# Reviewing minibinder substitutions against a bacterial CENP-V/GFA domain-containing protein

Target, a bacterial CENP-V/GFA domain-containing protein: MATTYEGGCACSAVRFRLTSEPMFVHCCHCTECQRLTGSAFAINALIEADRVHLLRGTPQARVVPTDPGRTRTEFRCPDCGVALWGHHPDLGDRVALVHAGTLDHGRELVPQAHCFTQSRLPWVLLPPDVHAADAHYELEACWPASSLARLDAALEPE

Starting binder: WDERRYEYWKRWLQGLYARRLAYFEKKVKEKGGKSPEERKKLVAEFQAKLEEQMEKKLAEYEKRLRA

Co-folded model of the target and the binder:
């Protein structure tokens, strides 16, 4: 049976669930993610967008910066402003990057890789055995085969 | 370091698009009902679309980086 995760914004106006486990979970330490979250890093739970189901409310789409000169779409609670998930321009609209901190039991989603550690805050320590990359990690080096198969299907042309 | 970031993003995009192309070729072959020549044409057309998309993305990124 697939694992189910419920989450939502701070004010409960928007609630959602993931209908399966994510394809992959990573921590991104880039400065854009630090600014986006107001924190040390973003924890992205990557999942097929059609596996993110609304339970209550409708988040509002916002276009925000991601990399220098590039943008991504983020979905936020219209009432409290909490960012729930987004889409990266390279992965398209069929892949969601869910902010793991918005999941009720998100602490159970252990990051499988860390990226952009070149801008990691110096007091944030990483587990010694986790894959960590100065910039982006290599997909084939980090993602299990089953997760790569899910990604391939999600990137299939329509 | 900006140059290193550009090269990382370029390699990332190249790798991603190579994976998308390989998956497309696999799915075309699995469908069946097409000759080897027809499959080759479909794969080449998709590759050309991906290369055009990648060139546009890299050009826009380079333009913004140099501004």
């Amino acid at each position: 049976m697939a694992t189910t995760y419920e989450g939502g914004c701070a004010c409960s106006a928007v609630r959602f669930r993931l209908t399966s486990e994510p394809m992959f979970v990573h921590c991104c330490h880039c400065t854009e993610c630090q600014r986006l979250t107001g924190s040390a890093f973003a924890i992205n739970a990557l999942i097929e967008a059609d596996r993110v189901h609304l339970l209550r409310g409708t988040p509002q789409a916002r276009v925000v910066p991601t990399d220098p000169g590039r943008t991504r779409t983020e979905f936020r609670c219209p009432d409290c402003g909490v960012a729930l998930w987004g889409h990266h321009p390279d992965l398209g609209d069929r892949v969601a990057l869910v902010h793991a901190g918005t999941l009720d039991h998100g602490r159970e989603l252990v990051p499988q890789a860390h990226c952009f550690t070149q801008s990691r805050l110096p007091w944030v320590l990483l587990p010694p055995d986790v894959h960590a990359a100065d910039a982006h990690y290599e997909l084939e080096a980090c993602w299990p085969a089953s997760s790569l198969a899910r990604l391939d299907a999600a990137l299939e042309p329509e | 370091w900006d140059e290193r970031r550009y090269e990382y993003w370029k390699r990332w995009l190249q790798g991603l698009y190579a994976r998308r192309l390989a998956y497309f070729e696999k799915k075309v072959k699995e469908k069946g009902g097409k000759s080897p020549e027809e499959r080759k044409k479909l794969v080449a057309e998709f590759q050309a679309k991906l290369e055009e998309q990648m060139e546009k993305k890299l050009a826009e990124y380079e333009k913004r980086l140099r501004a």

All structures and binding outcomes here are predicted, not measured.

## R5→N

Binder R5, in the first helix, forms salt bridges with target E32 and D67. With asparagine there, computed binding holds about level. N5 hydrogen-bonds to target Q118 and contacts appear elsewhere, which may offset the lost charge pairing. The starting binder remains the parent sequence.

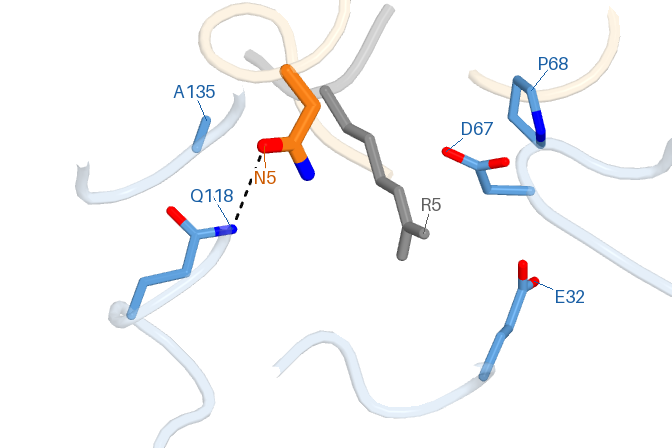
R5→N near target E32, D67 and Q118, with the old side chain gray, the new one orange and target residues blue. In every panel, a dashed line is a polar contact in that particular model; the text goes by what most predictions agree on, which may be fewer bonds.

## W12→F

Binder W12 hydrogen-bonds to target D90 and packs against H136 and L139. Computed binding hardly moves, and the parent sequence stands. Phenylalanine keeps the packing but lacks the indole NH, suggesting that the hydrogen bond is dispensable.

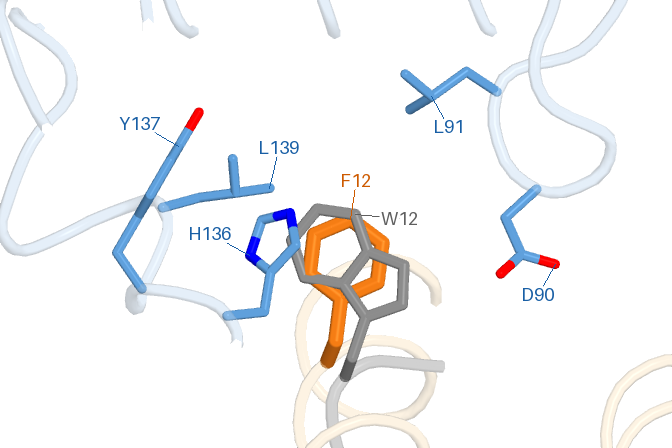
W12→F beside target D90, H136 and L139.

## L16→Y, K57→L and R64→I

Binder L16 rests against target D90, L91 and L155. In the second helix, K57 pairs with target D90 and bonds to the P89 backbone, while R64 bonds to the G69 backbone. Computed binding goes down, with no reliable placement, so the variant is dropped. Crowding at 16 or the lost polar bonds could be responsible.

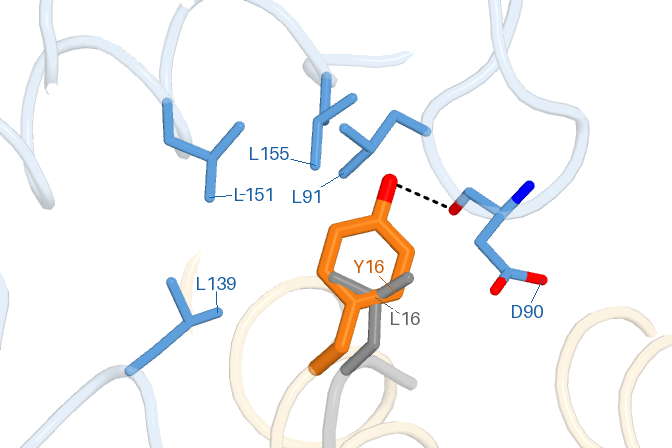
L16→Y among target D90, L91 and L155.

## R4→E, W12→F and R19→Q

Binder R4 grazes target D134, W12 meets D90, H136 and L139, and R19 forms salt bridges with E140 and D152. This variant lowers computed binding, docks uncertainly and is discarded. Since W12→F is tolerated alone, suspicion falls on removing positive charge near an acidic surface.

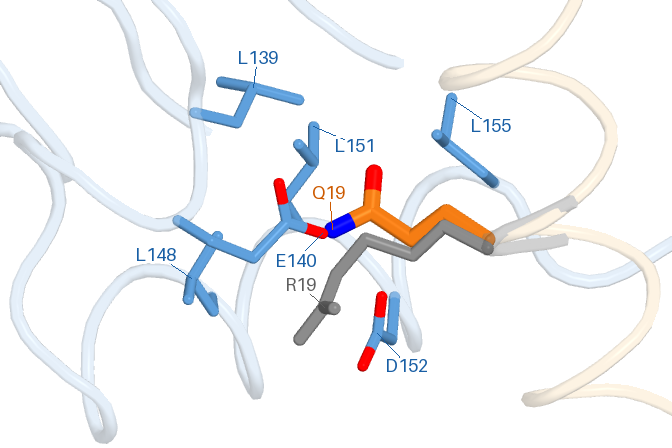
R19→Q overlaid on the parent pose, near target E140, L148 and D152.

## L16→A

Binder L16, which contacts target D90, L91 and L155, is changed alone. Computed binding falls and no dependable pose emerges, so leucine stays. Alanine is probably too short to cover the target's leucines.

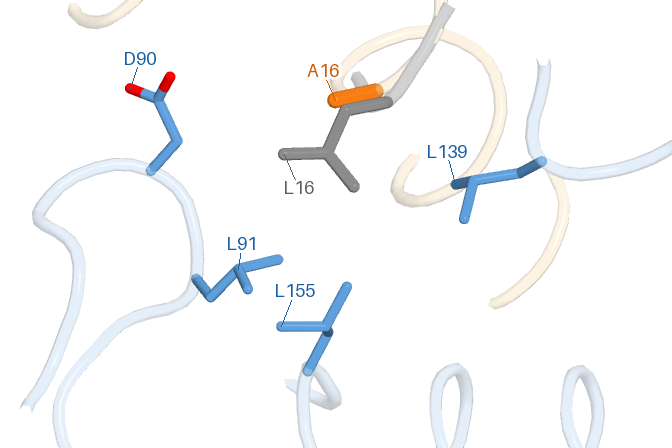
L16→A overlaid on the parent pose, facing target L91 and L155.

## L13→E, R19→F and F24→W

Binder L13 touches target D90, R19 pairs with E140 and D152, and F24 lies against P157. The result is a drop in computed binding and an unresolved complex, leaving the parent sequence unchanged. Glutamate may repel target D90 and phenylalanine cannot form salt bridges, but no substitution is isolated.

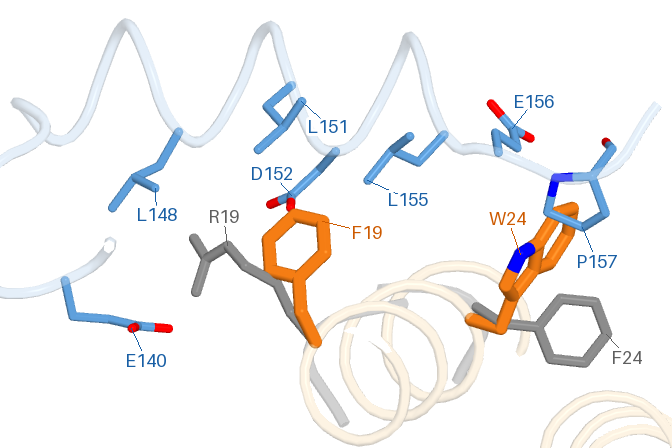
R19→F and F24→W overlaid on the parent pose, near target E140, D152 and P157.

## K27→L, F46→I and K57→R

Binder K27 brushes target E156, F46 packs against P157, and K57 engages P89 and D90. Computed binding declines, and the variant, whose position is uncertain, is set aside. Arginine preserves the charge at 57, though not the shape; the contacts do not single out a cause.

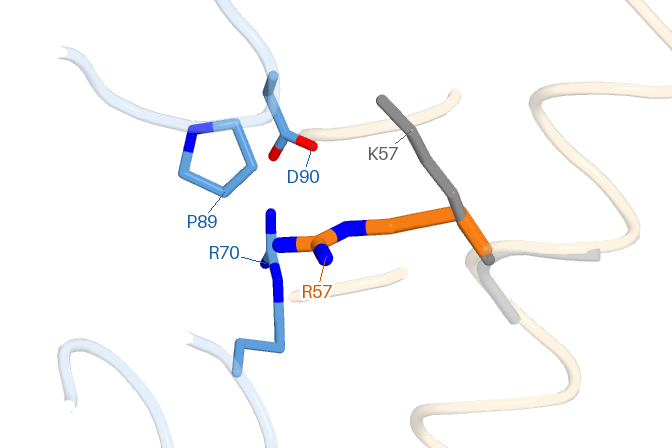
K57→R overlaid on the parent pose, beside target R70, P89 and D90.

## R5→M

Binder R5, paired with target E32 and D67, becomes an uncharged, flexible methionine. Computed binding is essentially unchanged, and the parent sequence is retained. M5 packs against target Q118 while neighboring contacts reshuffle, again suggesting that these salt bridges are replaceable.

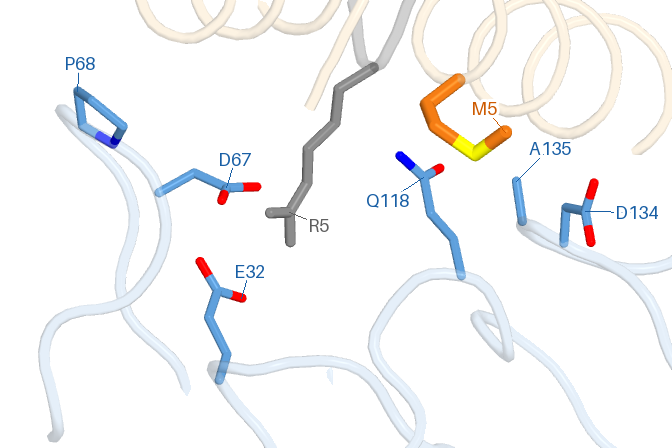
R5→M near target E32, D67 and Q118.

## W9→H, L16→V and K57→E

Binder W9 packs against target R70 and hydrogen-bonds to D90, which L16 and K57 also contact. Computed binding goes down without a trustworthy pose, and nothing is kept. Smaller side chains at 9 and 16 may loosen packing, while glutamate at 57 would confront target D90 with a like charge.

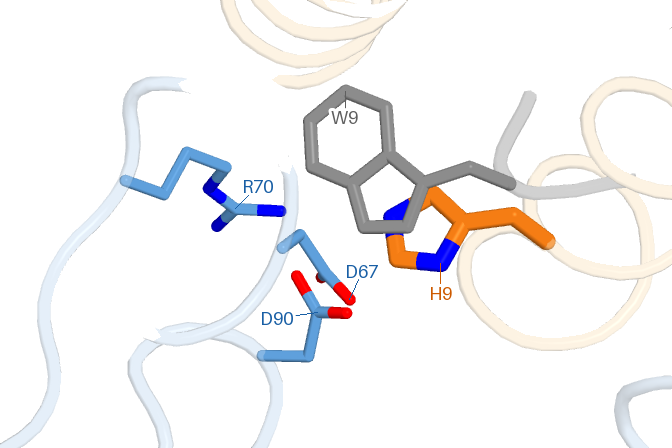
W9→H beside target D67, R70 and D90.

## W9→Y

Binder W9 lies against target R70 and donates a hydrogen bond to D90. With tyrosine, computed binding goes up sharply, and this variant becomes the parent sequence. Y9 hydrogen-bonds to both R70 and D90 and packs against them and target H136. Its hydroxyl can donate and accept, whereas tryptophan's NH only donates, which likely suits this oppositely charged pair.

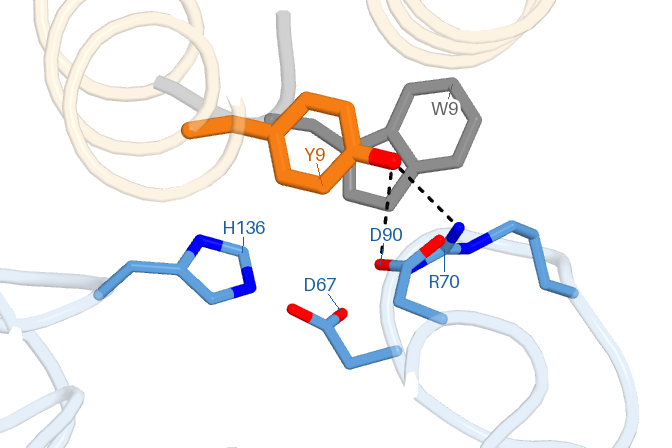
W9→Y among target R70, D90 and H136.

## Y61→F

In the parent sequence, binder Y61 packs against target P68 from the second helix. Computed binding plunges and the docking becomes unreliable, so tyrosine stays. Only a hydroxyl is removed, which implies that it matters, although the packing contact does not explain why.

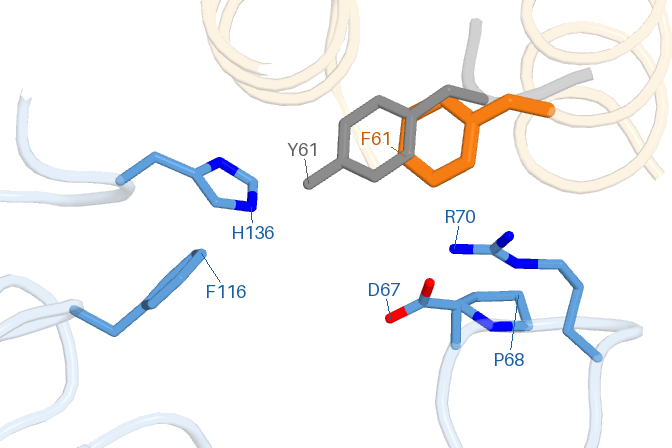
Y61→F near target D67, P68 and R70.

## K27→R

Binder K27 makes only glancing contact with target E156. Arginine sends computed binding down and is not adopted. R27 does pack against E156 and forms a salt bridge with it, so the contacts leave the decline unexplained. An added charge pair need not be a predicted gain.

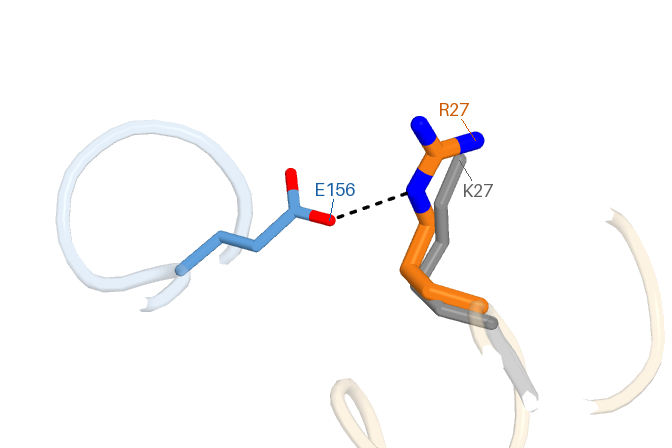
K27→R next to target E156.

## Y8→I, L16→D and Y23→A

Binder Y8 covers target D134, A135 and H136, L16 meets L91 and L155, and Y23 rests on D152, A153 and E156. Computed binding falls steeply, with no credible pose, and the variant is abandoned. Aspartate among the target's leucines is a plausible culprit, though two aromatic rings also disappear.

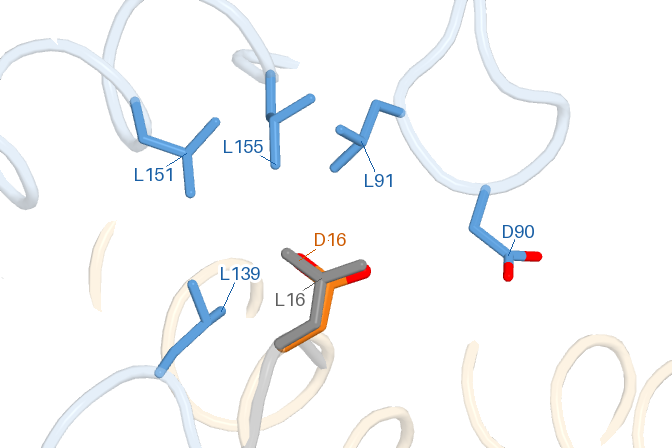
L16→D overlaid on the parent pose, among target D90, L91 and L155.

## R20→Y, F46→Q and L65→W

Binder R20 packs against target L155, F46 lies on P157, and L65 skims P68. A large drop in computed binding follows, with placement in doubt, so the parent sequence stands. Bulky rings at 20 and 65 might not fit, but their effects cannot be separated from that of F46→Q.

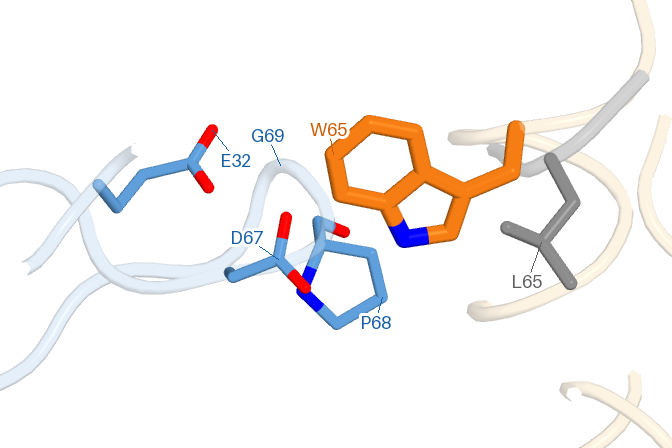
L65→W overlaid on the parent pose, near target D67, P68 and G69.

## R5→K, L16→P and Y23→F

Binder R5 now packs against target P68 and F116, L16 against L91 and L155, and Y23 against D152, A153 and E156. Computed binding goes far down, and this variant, lacking a convincing pose, is not kept. Proline is the likeliest cause, since it disrupts backbone hydrogen bonding in mid-helix.

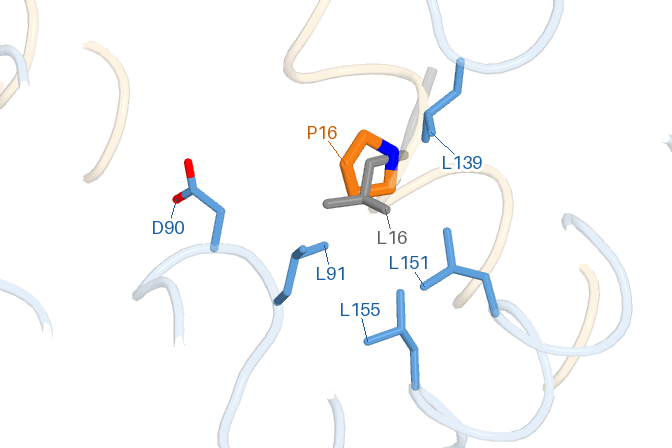
L16→P overlaid on the parent pose, near target L91 and L155.

## R5→M, Y23→T and R64→Y

Binder R5 touches target P68 and F116, Y23 spans D152, A153 and E156, and R64 bonds to the G69 backbone. Together the substitutions raise computed binding, and all enter the parent sequence. M5 packs against target F116, Q118 and A135, T23 keeps contact with E156, and Y64 lies on P68. Nonpolar packing at this end of the helices may help, but R5→M alone was neutral in the starting binder, so the credit stays with the set.

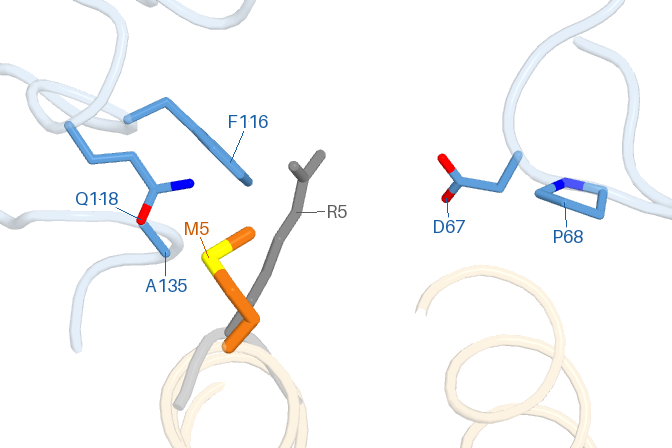
R5→M beside target F116, Q118 and A135.

## Y8→N, K27→R and F46→K

Binder Y8 covers target D134, A135 and H136, K27 now packs against E156, and F46 lies on P157. Computed binding goes up, and all three are carried forward. N8 hydrogen-bonds to the backbone and side chain of target H136. R27 forms a salt bridge with target E158, while K46 and the unchanged R20 pair with E156. Positive charge plausibly suits this acidic tail, yet K27→R alone lowered computed binding earlier, so context appears to matter.

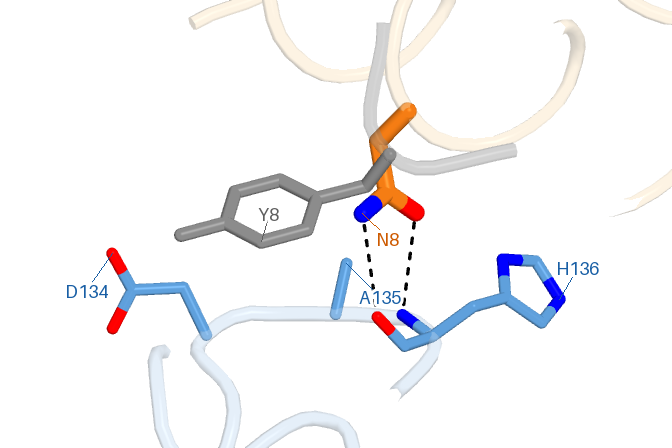
Y8→N alongside target D134, A135 and H136.

## The resulting design

This last variant is the best overall, with a confidently modelled interface and computed binding far above the start. It carries R5→M, Y8→N, W9→Y, Y23→T, K27→R, F46→K and R64→Y.

Final binder: WDERMYENYKRWLQGLYARRLATFEKRVKEKGGKSPEERKKLVAEKQAKLEEQMEKKLAEYEKYLRA

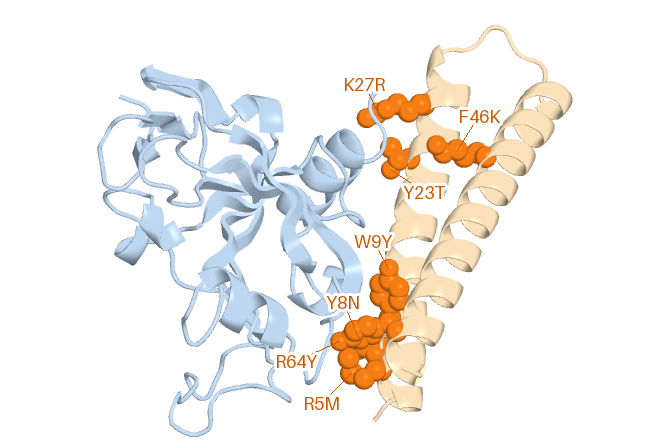
The final complex, with the target pale blue, the binder pale orange and side chains that differ from the start as orange spheres.

## What the predictions favor

The clearest preferences come from single substitutions: tyrosine at binder position 9, linking target R70 and D90; leucine at 16, against target L91 and L155; and tyrosine at 61, beside target P68. At 12, either tryptophan or phenylalanine can cover target H136 and L139 in the starting binder.

The predictions also favor positive side chains facing the target's acids: binder R19 at E140 and D152, K57 at D90, R20 and K46 at E156, and R27 at E158. Binder M5 against target F116, N8 bonding to H136, T23 beside E156 and Y64 over P68 complete the interface. Support for these comes from combined substitutions and modelled contacts, so each is less certain.

Avoid shrinking binder L16 or removing the Y61 hydroxyl. Charge or proline at 16 and replacements of R19 or K57 also look risky, though they appear only in combinations. Judge any new salt bridge in its full sequence context, because forming one does not guarantee that computed binding goes up.